Nanobody substitutions against a winged helix-turn-helix domain

The site on this winged helix-turn-helix domain-containing protein from Betaproteobacteria posed a mixed chemical problem: nonpolar helical side chains lay between charged ones, beside a strand with exposed backbone hydrogen-bonding groups. All structures and binding outcomes here were computed, and none was measured.

Target sequence: MPSQRTARVGAQAVDLTVTEFNLLEYLLRNADRAVSKDDLSLQVLGRPRMPYDRSLDVHVGNLRQKLSAAGAPESMIATVWGFGYRLDAQQAE

Starting nanobody: DVQLQASGGGSVQAGGSLRLSCVASQNILLFRSIGWYRQVPGSQRERVALINSALTLLAGSVEGRFTISRDNAKNSIYLQMNNLKPEDSAVYYCRAWKSGGYWGQGTQVTVSS

Predicted structure:
């Protein structure tokens, strides 16, 4: 039986994969501060980021789609070009 | 310097409920996030729940049974724990994330079968 991992945007539940949950948790701990792709790969994916590795970007895209479908603003997870990603908690208000 | 005071632990039978409280020494809107962790002796502390203004997260093991909430006017967060099981027995800690992570004092939860 797969274990469920849940985020909530307001009252709306969002079911996440293990990787999406860990990604969101790490961004949430660092809300409003940009986190590098290197840190996210190491801390969330468990491996150093290699050139042309797009897997982190795919996970972020999937996470964005799930949160947006639950009513989160599309800007909630911002891309910081050339660096990484940031969860913008203040825009959720 | 962040200080956190957790309370509300106690002993209950399986199936029971408890409500934990954590009061912060600062406006909790200044934190990146705040939440609950728990620890069984001999194990690492595990994440139970996190909350900020954007969303909440709950560990899968407590989904559907625990609810995290906050009261900004009281600088407090709460963990409503329903349908408690013996495996929920642990010391529960609140933790706030600002520049780093800050721990509160623990509150013991004991669930007897």

Numbering runs sequentially along each chain, without an antibody scheme. Initially, the nanobody's CDR2 lay along the target strand, with Leu55 and Leu57 against the helical patch, while CDR1 and CDR3 met the region around target Arg29. Every substitution was in the nanobody, and each variant was compared with the parent sequence, the best design up to that point.

The Arg32→Tyr/Trp97→Tyr variant was predicted to lose affinity. CDR1 Arg32 had hydrogen-bonded to the backbone of target Ala31, and CDR3 Trp97 had rested on target Arg29. Tyrosine removed a possible repulsion from target Arg33, but the variant could not be placed reliably.

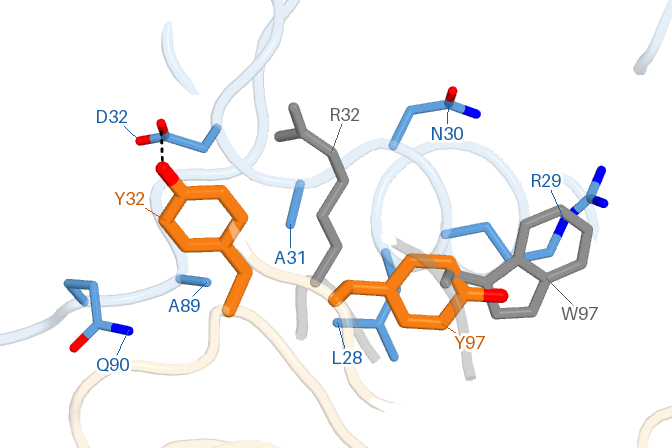
Arg32→Tyr/Trp97→Tyr near target Arg29, Asn30 and Ala31, with old side chains gray, new ones orange and target residues blue. These views use one predicted model apiece and draw its polar contacts as dashes; the text goes by what most predictions agree on, which may be fewer bonds.

For Ser99→Leu, computed binding was weaker than that of the parent sequence. The CDR3 serine had only grazed target Arg33, too little contact to explain why leucine left the binding geometry uncertain.

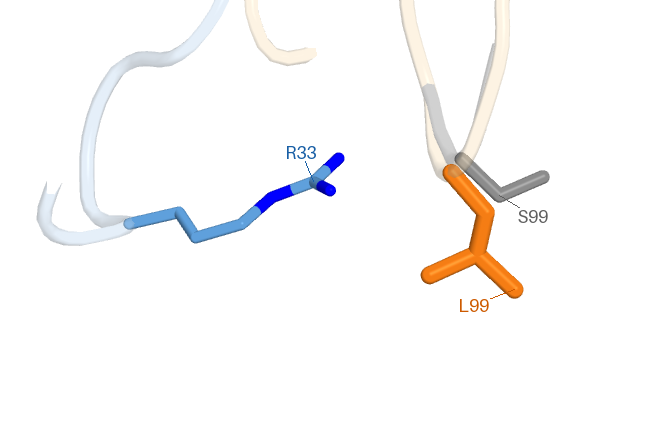
Ser99→Leu beside target Arg33.

Arg32→Tyr/Leu57→Ile was predicted to be strongly unfavorable, and no dependable complex emerged. Leu57 had lain against target Ala7, Phe21, Leu24, Glu25 and Leu28. The recurrence of Tyr32 cast suspicion on it, without isolating its effect.

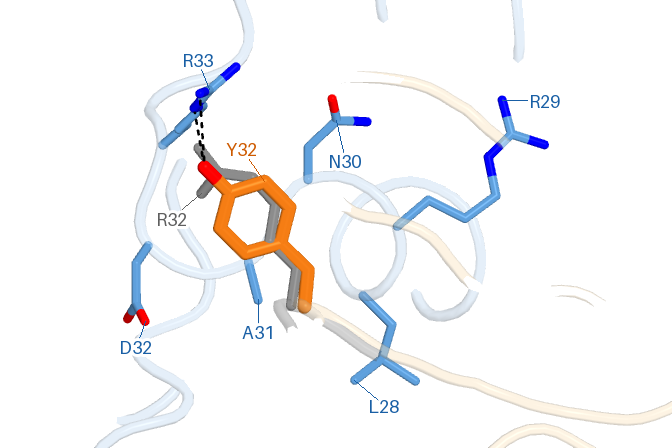
Arg32→Tyr among target residues Leu28 to Arg33.

The Leu55→Phe/Leu57→Met variant lost much of its predicted affinity and had no settled placement. Both leucines had touched target Leu24 and Leu28. The replacements were also nonpolar, so shape may have mattered here as well as hydrophobicity.

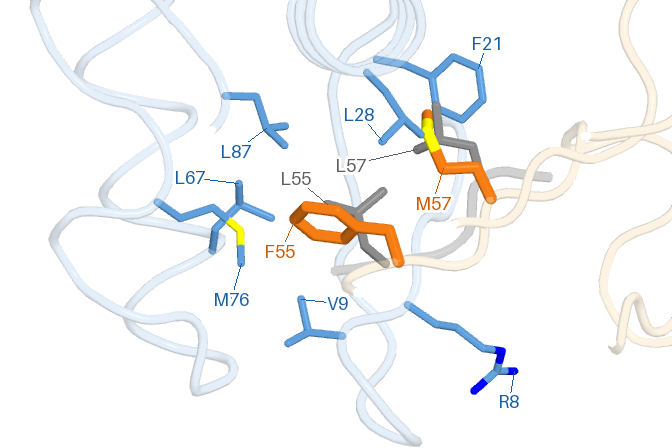
Leu55→Phe/Leu57→Met with target Phe21, Leu28, Met76 and Leu87.

With Ser53→Ala/Leu55→Pro/Leu57→Val, modelled binding was far weaker, again without a trustworthy complex. Alanine could not make CDR2 Ser53's hydrogen bond to the backbone of target Ala89, while proline and valine offered less reach toward the helix. Any of these could have contributed.

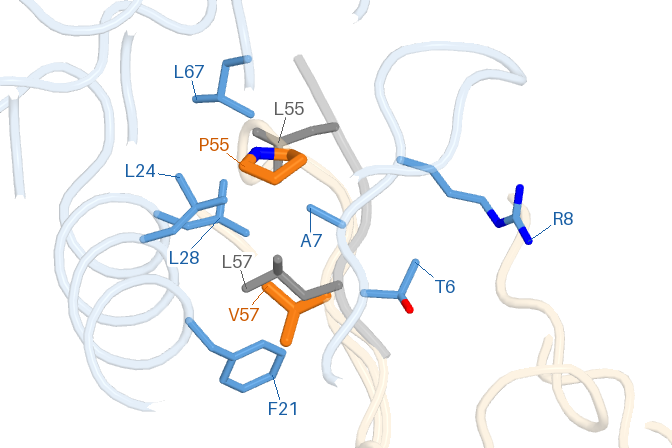
Ser53→Ala/Leu55→Pro/Leu57→Val laid onto the parent's pose, showing positions 55 and 57 near target Phe21, Leu24 and Leu28.

Ser33→Thr/Ser53→Gly was favorable in the prediction and became the parent sequence. In CDR1, threonine kept serine's contact and backbone hydrogen bond with target Leu28, while glycine gave up the bond to Ala89. The nanobody shifted: its Ala54 gained a backbone hydrogen bond with target Gly10, and its Arg32 left target Arg29, Asn30 and the like-charged Arg33. That repositioning may have supplied the gain.

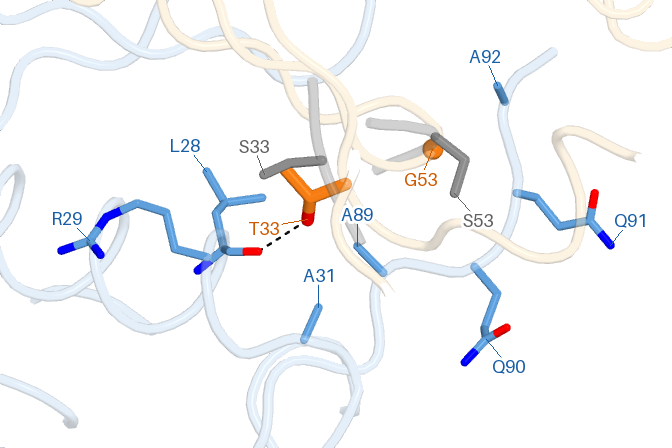
Ser33→Thr/Ser53→Gly near target Leu28 and Ala89.

The Thr33→Ser/Gly53→Ala/Ser99→Tyr variant was expected to lose considerable affinity, and its position was unresolved. Only Thr33 had held a steady contact, with target Leu28. Losing its methyl group or glycine's flexibility might have hurt, as might the added CDR3 bulk.

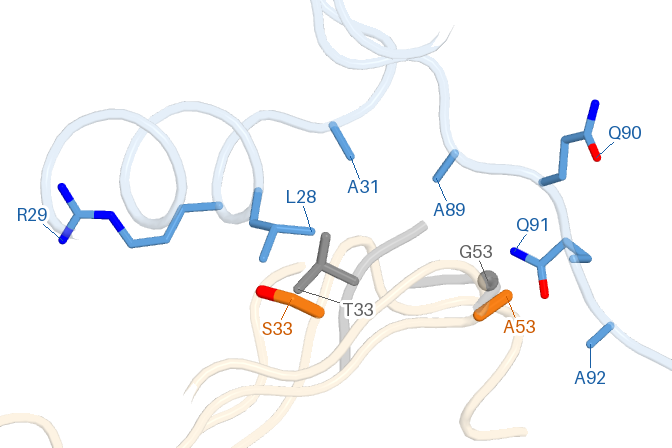
Thr33→Ser/Gly53→Ala, from the variant also carrying Ser99→Tyr, near target Leu28 and Ala89.

For Leu58→Ile/Ser99→Ile, predicted binding fell below the parent's. CDR2 Ile58 made a backbone hydrogen bond with target Thr6, which leucine had only brushed, and position 99 stayed clear of the target. The contacts did not explain the loss.

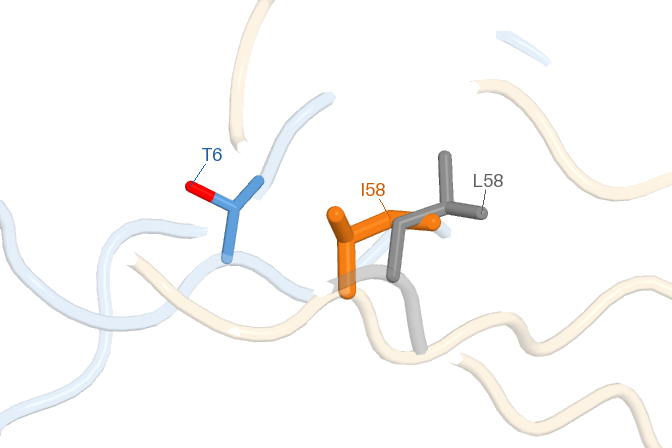
Leu58→Ile beside target Thr6.

Leu57→Ile alone was computed to be favorable and was carried forward. Isoleucine kept the contacts with target Ala7, Phe21, Glu25 and Leu28 but left Leu24. Branching nearer the backbone may have suited this strand-side position, at least in this parent; the earlier loss with Ile57 had involved Tyr32 and a different background.

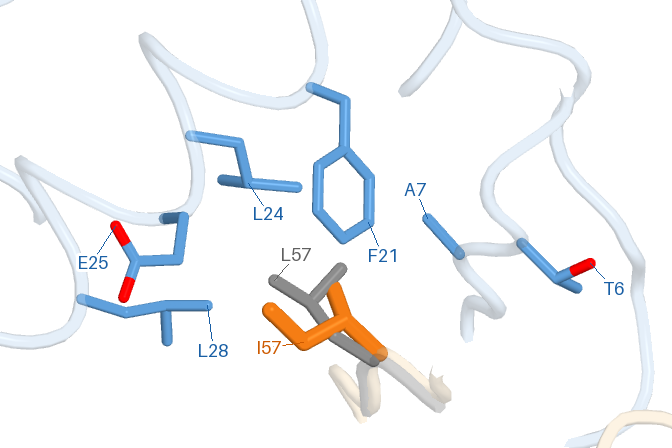
Leu57→Ile among target Ala7, Phe21, Leu24, Glu25 and Leu28.

The Ile57→Ser/Leu58→Val variant showed a large drop in predicted affinity. Serine hydrogen-bonded to target Glu25 and still touched Phe21, but abandoned Ala7 and Leu28. Valine kept the backbone bond to target Thr6, while framework Glu63 lost its salt bridge with target Arg8. The new polar bond probably could not repay the lost nonpolar burial.

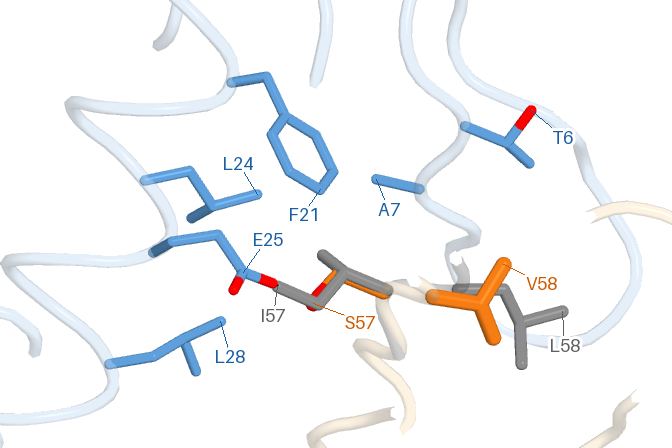
Ile57→Ser/Leu58→Val with target Thr6, Phe21, Glu25 and Leu28.

With Arg32→Pro/Ala54→Ile/Leu58→Tyr, modelled binding was stronger, and all three were retained. Ile54 added nonpolar contact with target Val9 while keeping the bond to Gly10. Tyr58 preserved the bond to target Thr6, and nanobody Gly60 gained a backbone bond with target Gln4. Proline kept arginine's contact with target Asp32 but not Ala31. Fuller engagement of the strand was a plausible cause, though no substitution was isolated.

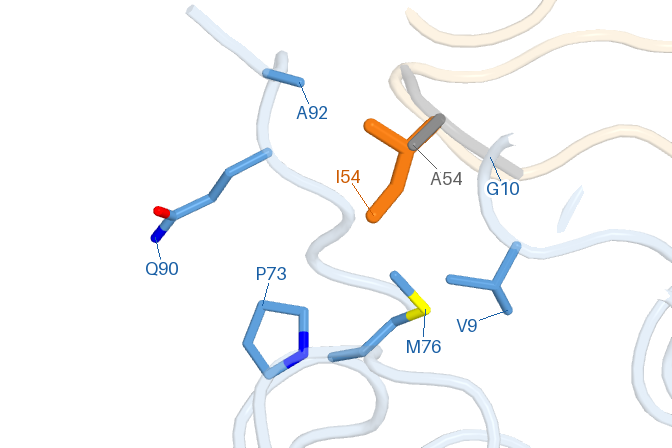
Ala54→Ile near target Val9, Gly10 and Met76.

Leu30→Ser/Trp97→Tyr/Ser99→Arg had essentially no predicted effect and was not kept. Tyrosine lay against target Arg29 as tryptophan had, suggesting that a smaller ring sufficed. Neither Ser30 in CDR1 nor Arg99 made steady contact.

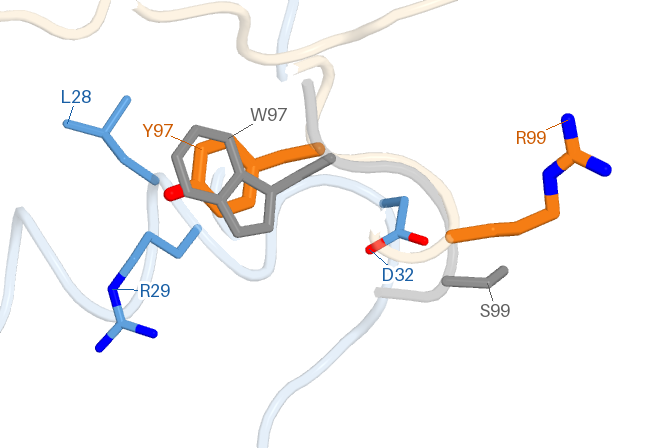
Trp97→Tyr/Ser99→Arg near target Leu28, Arg29 and Asp32.

The Pro32→Asn/Trp97→Phe variant gained predicted affinity and became the parent sequence. Phenylalanine maintained the contact with target Arg29, whose flat, charged end suits an aromatic face, while asparagine met target Asp32 more lightly than proline had. Nanobody Phe31 and Tyr58 gained side-chain packing with target Gln90 and Thr6, respectively. Nanobody Leu50 and Asn52 left target Leu28, and framework Arg47 moved away from the like-charged target Arg5.

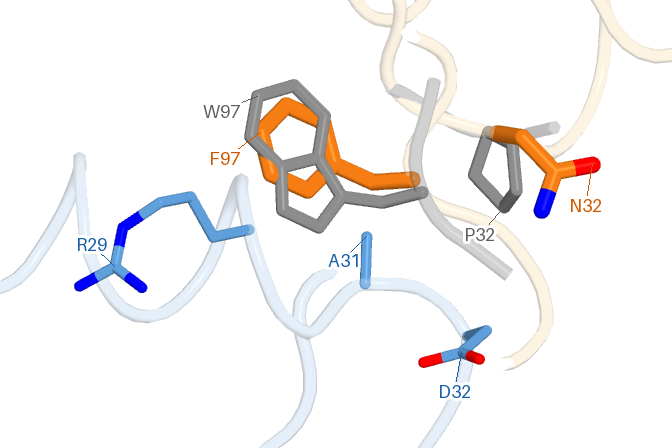
Pro32→Asn/Trp97→Phe with target Arg29, Ala31 and Asp32.

For Asn52→Ser/Leu55→Val, computed binding was weaker. In CDR2, serine only skimmed target Ala89, where asparagine had rested. Valine kept target Leu24 and reached Met76 but lost Leu28 and Leu87, suggesting that the shorter side chains filled the site less well.

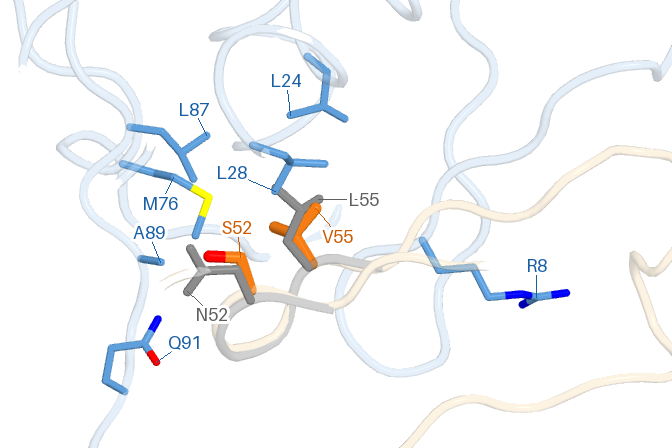
Asn52→Ser/Leu55→Val with target Leu24, Leu28, Met76, Leu87 and Ala89.

Leu30→Gln/Leu55→Glu/Phe97→Glu was predicted to be highly unfavorable and gave no reliable arrangement. Leu30 had been marginal, but Leu55 had sat among target Leu24, Leu28 and Leu87, where burying a carboxylate would probably be costly. Any attraction between Glu97 and target Arg29 did not rescue the variant.

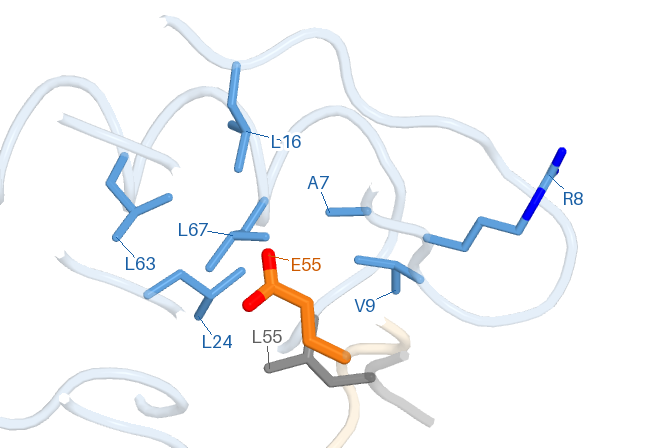
Leu55→Glu laid onto the parent's pose, near target Val9, Leu24 and Leu67.

The Asn32→Pro/Gly101→Ser variant roughly kept its predicted affinity, and the parent stood. Proline restored closer contact with target Ala31 and Asp32, while CDR3 position 101 stayed off the interface. This hinted that the earlier gain had owed more to Phe97 than to Asn32.

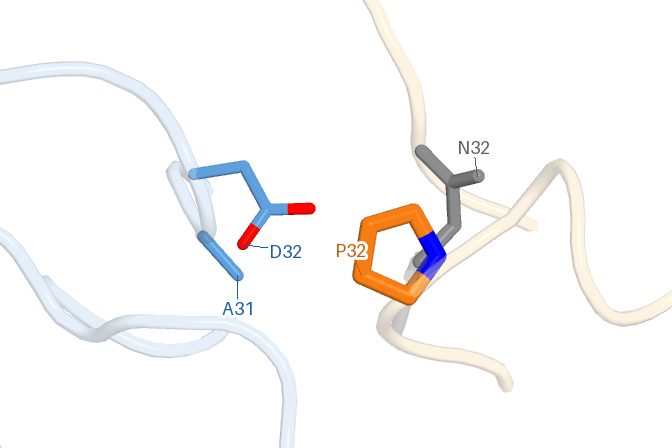
Asn32→Pro beside target Ala31 and Asp32.

With Thr33→Arg, modelled binding was much weaker. Arginine kept threonine's interactions with target Leu28 and added contact and a backbone hydrogen bond with Arg29. However, nanobody Phe31, Arg47 and Leu55 lost target Gln90, Phe21 and Leu87, respectively. A long cation beside target Arg29 may have disturbed the wider fit.

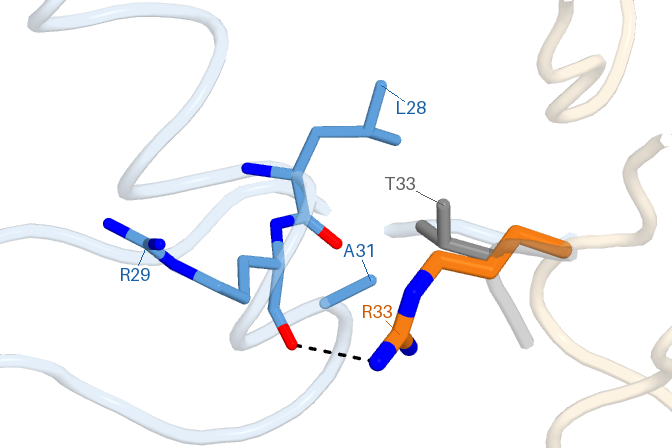
Thr33→Arg with target Leu28, Arg29 and Ala31.

The best design overall carried Arg32→Asn/Ser33→Thr/Ser53→Gly/Ala54→Ile/Leu57→Ile/Leu58→Tyr/Trp97→Phe. It was predicted to bind far better than the starting nanobody, with a confidently modelled interface.

Final nanobody: DVQLQASGGGSVQAGGSLRLSCVASQNILLFNTIGWYRQVPGSQRERVALINGILTIYAGSVEGRFTISRDNAKNSIYLQMNNLKPEDSAVYYCRAFKSGGYWGQGTQVTVSS

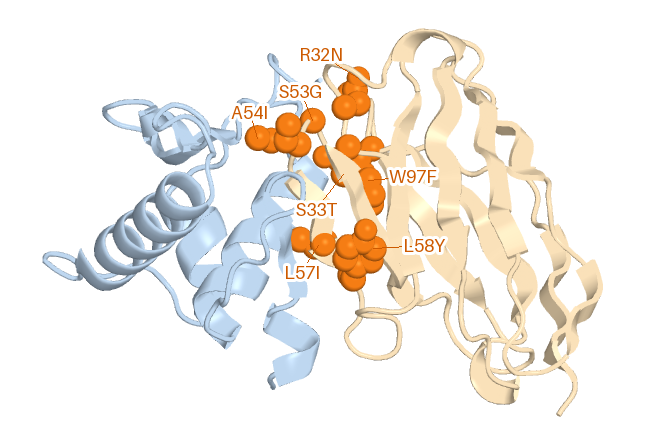
The final complex, with the target pale blue, the nanobody pale orange and side chains that differ from the start as orange spheres.

Taken together, the predictions favored a CDR2 whose backbone at positions 54, 56 and 58 paired with target Gly10, Arg8 and Thr6, and whose aliphatic side chains covered the adjacent nonpolar surface: Ile54 at target Val9 and Met76, Leu55 at Leu24, Leu28 and Leu87, and Ile57 at Ala7, Phe21 and Leu28. Around this core they favored a small hydrogen-bonding residue at nanobody position 33, glycine at 53 and an aromatic ring at 97 against target Arg29. Framework Arg47 and Glu63, never varied, formed salt bridges with target Glu25 and Arg8.

The predictions disfavored arginine at 33 and leucine at 99. They also disfavored, though only in combinations, tyrosine at 32, shorter or polar residues at 57, and every replacement tried for Leu55. Extra hydrogen bonds did not help when they came at the expense of nonpolar fit.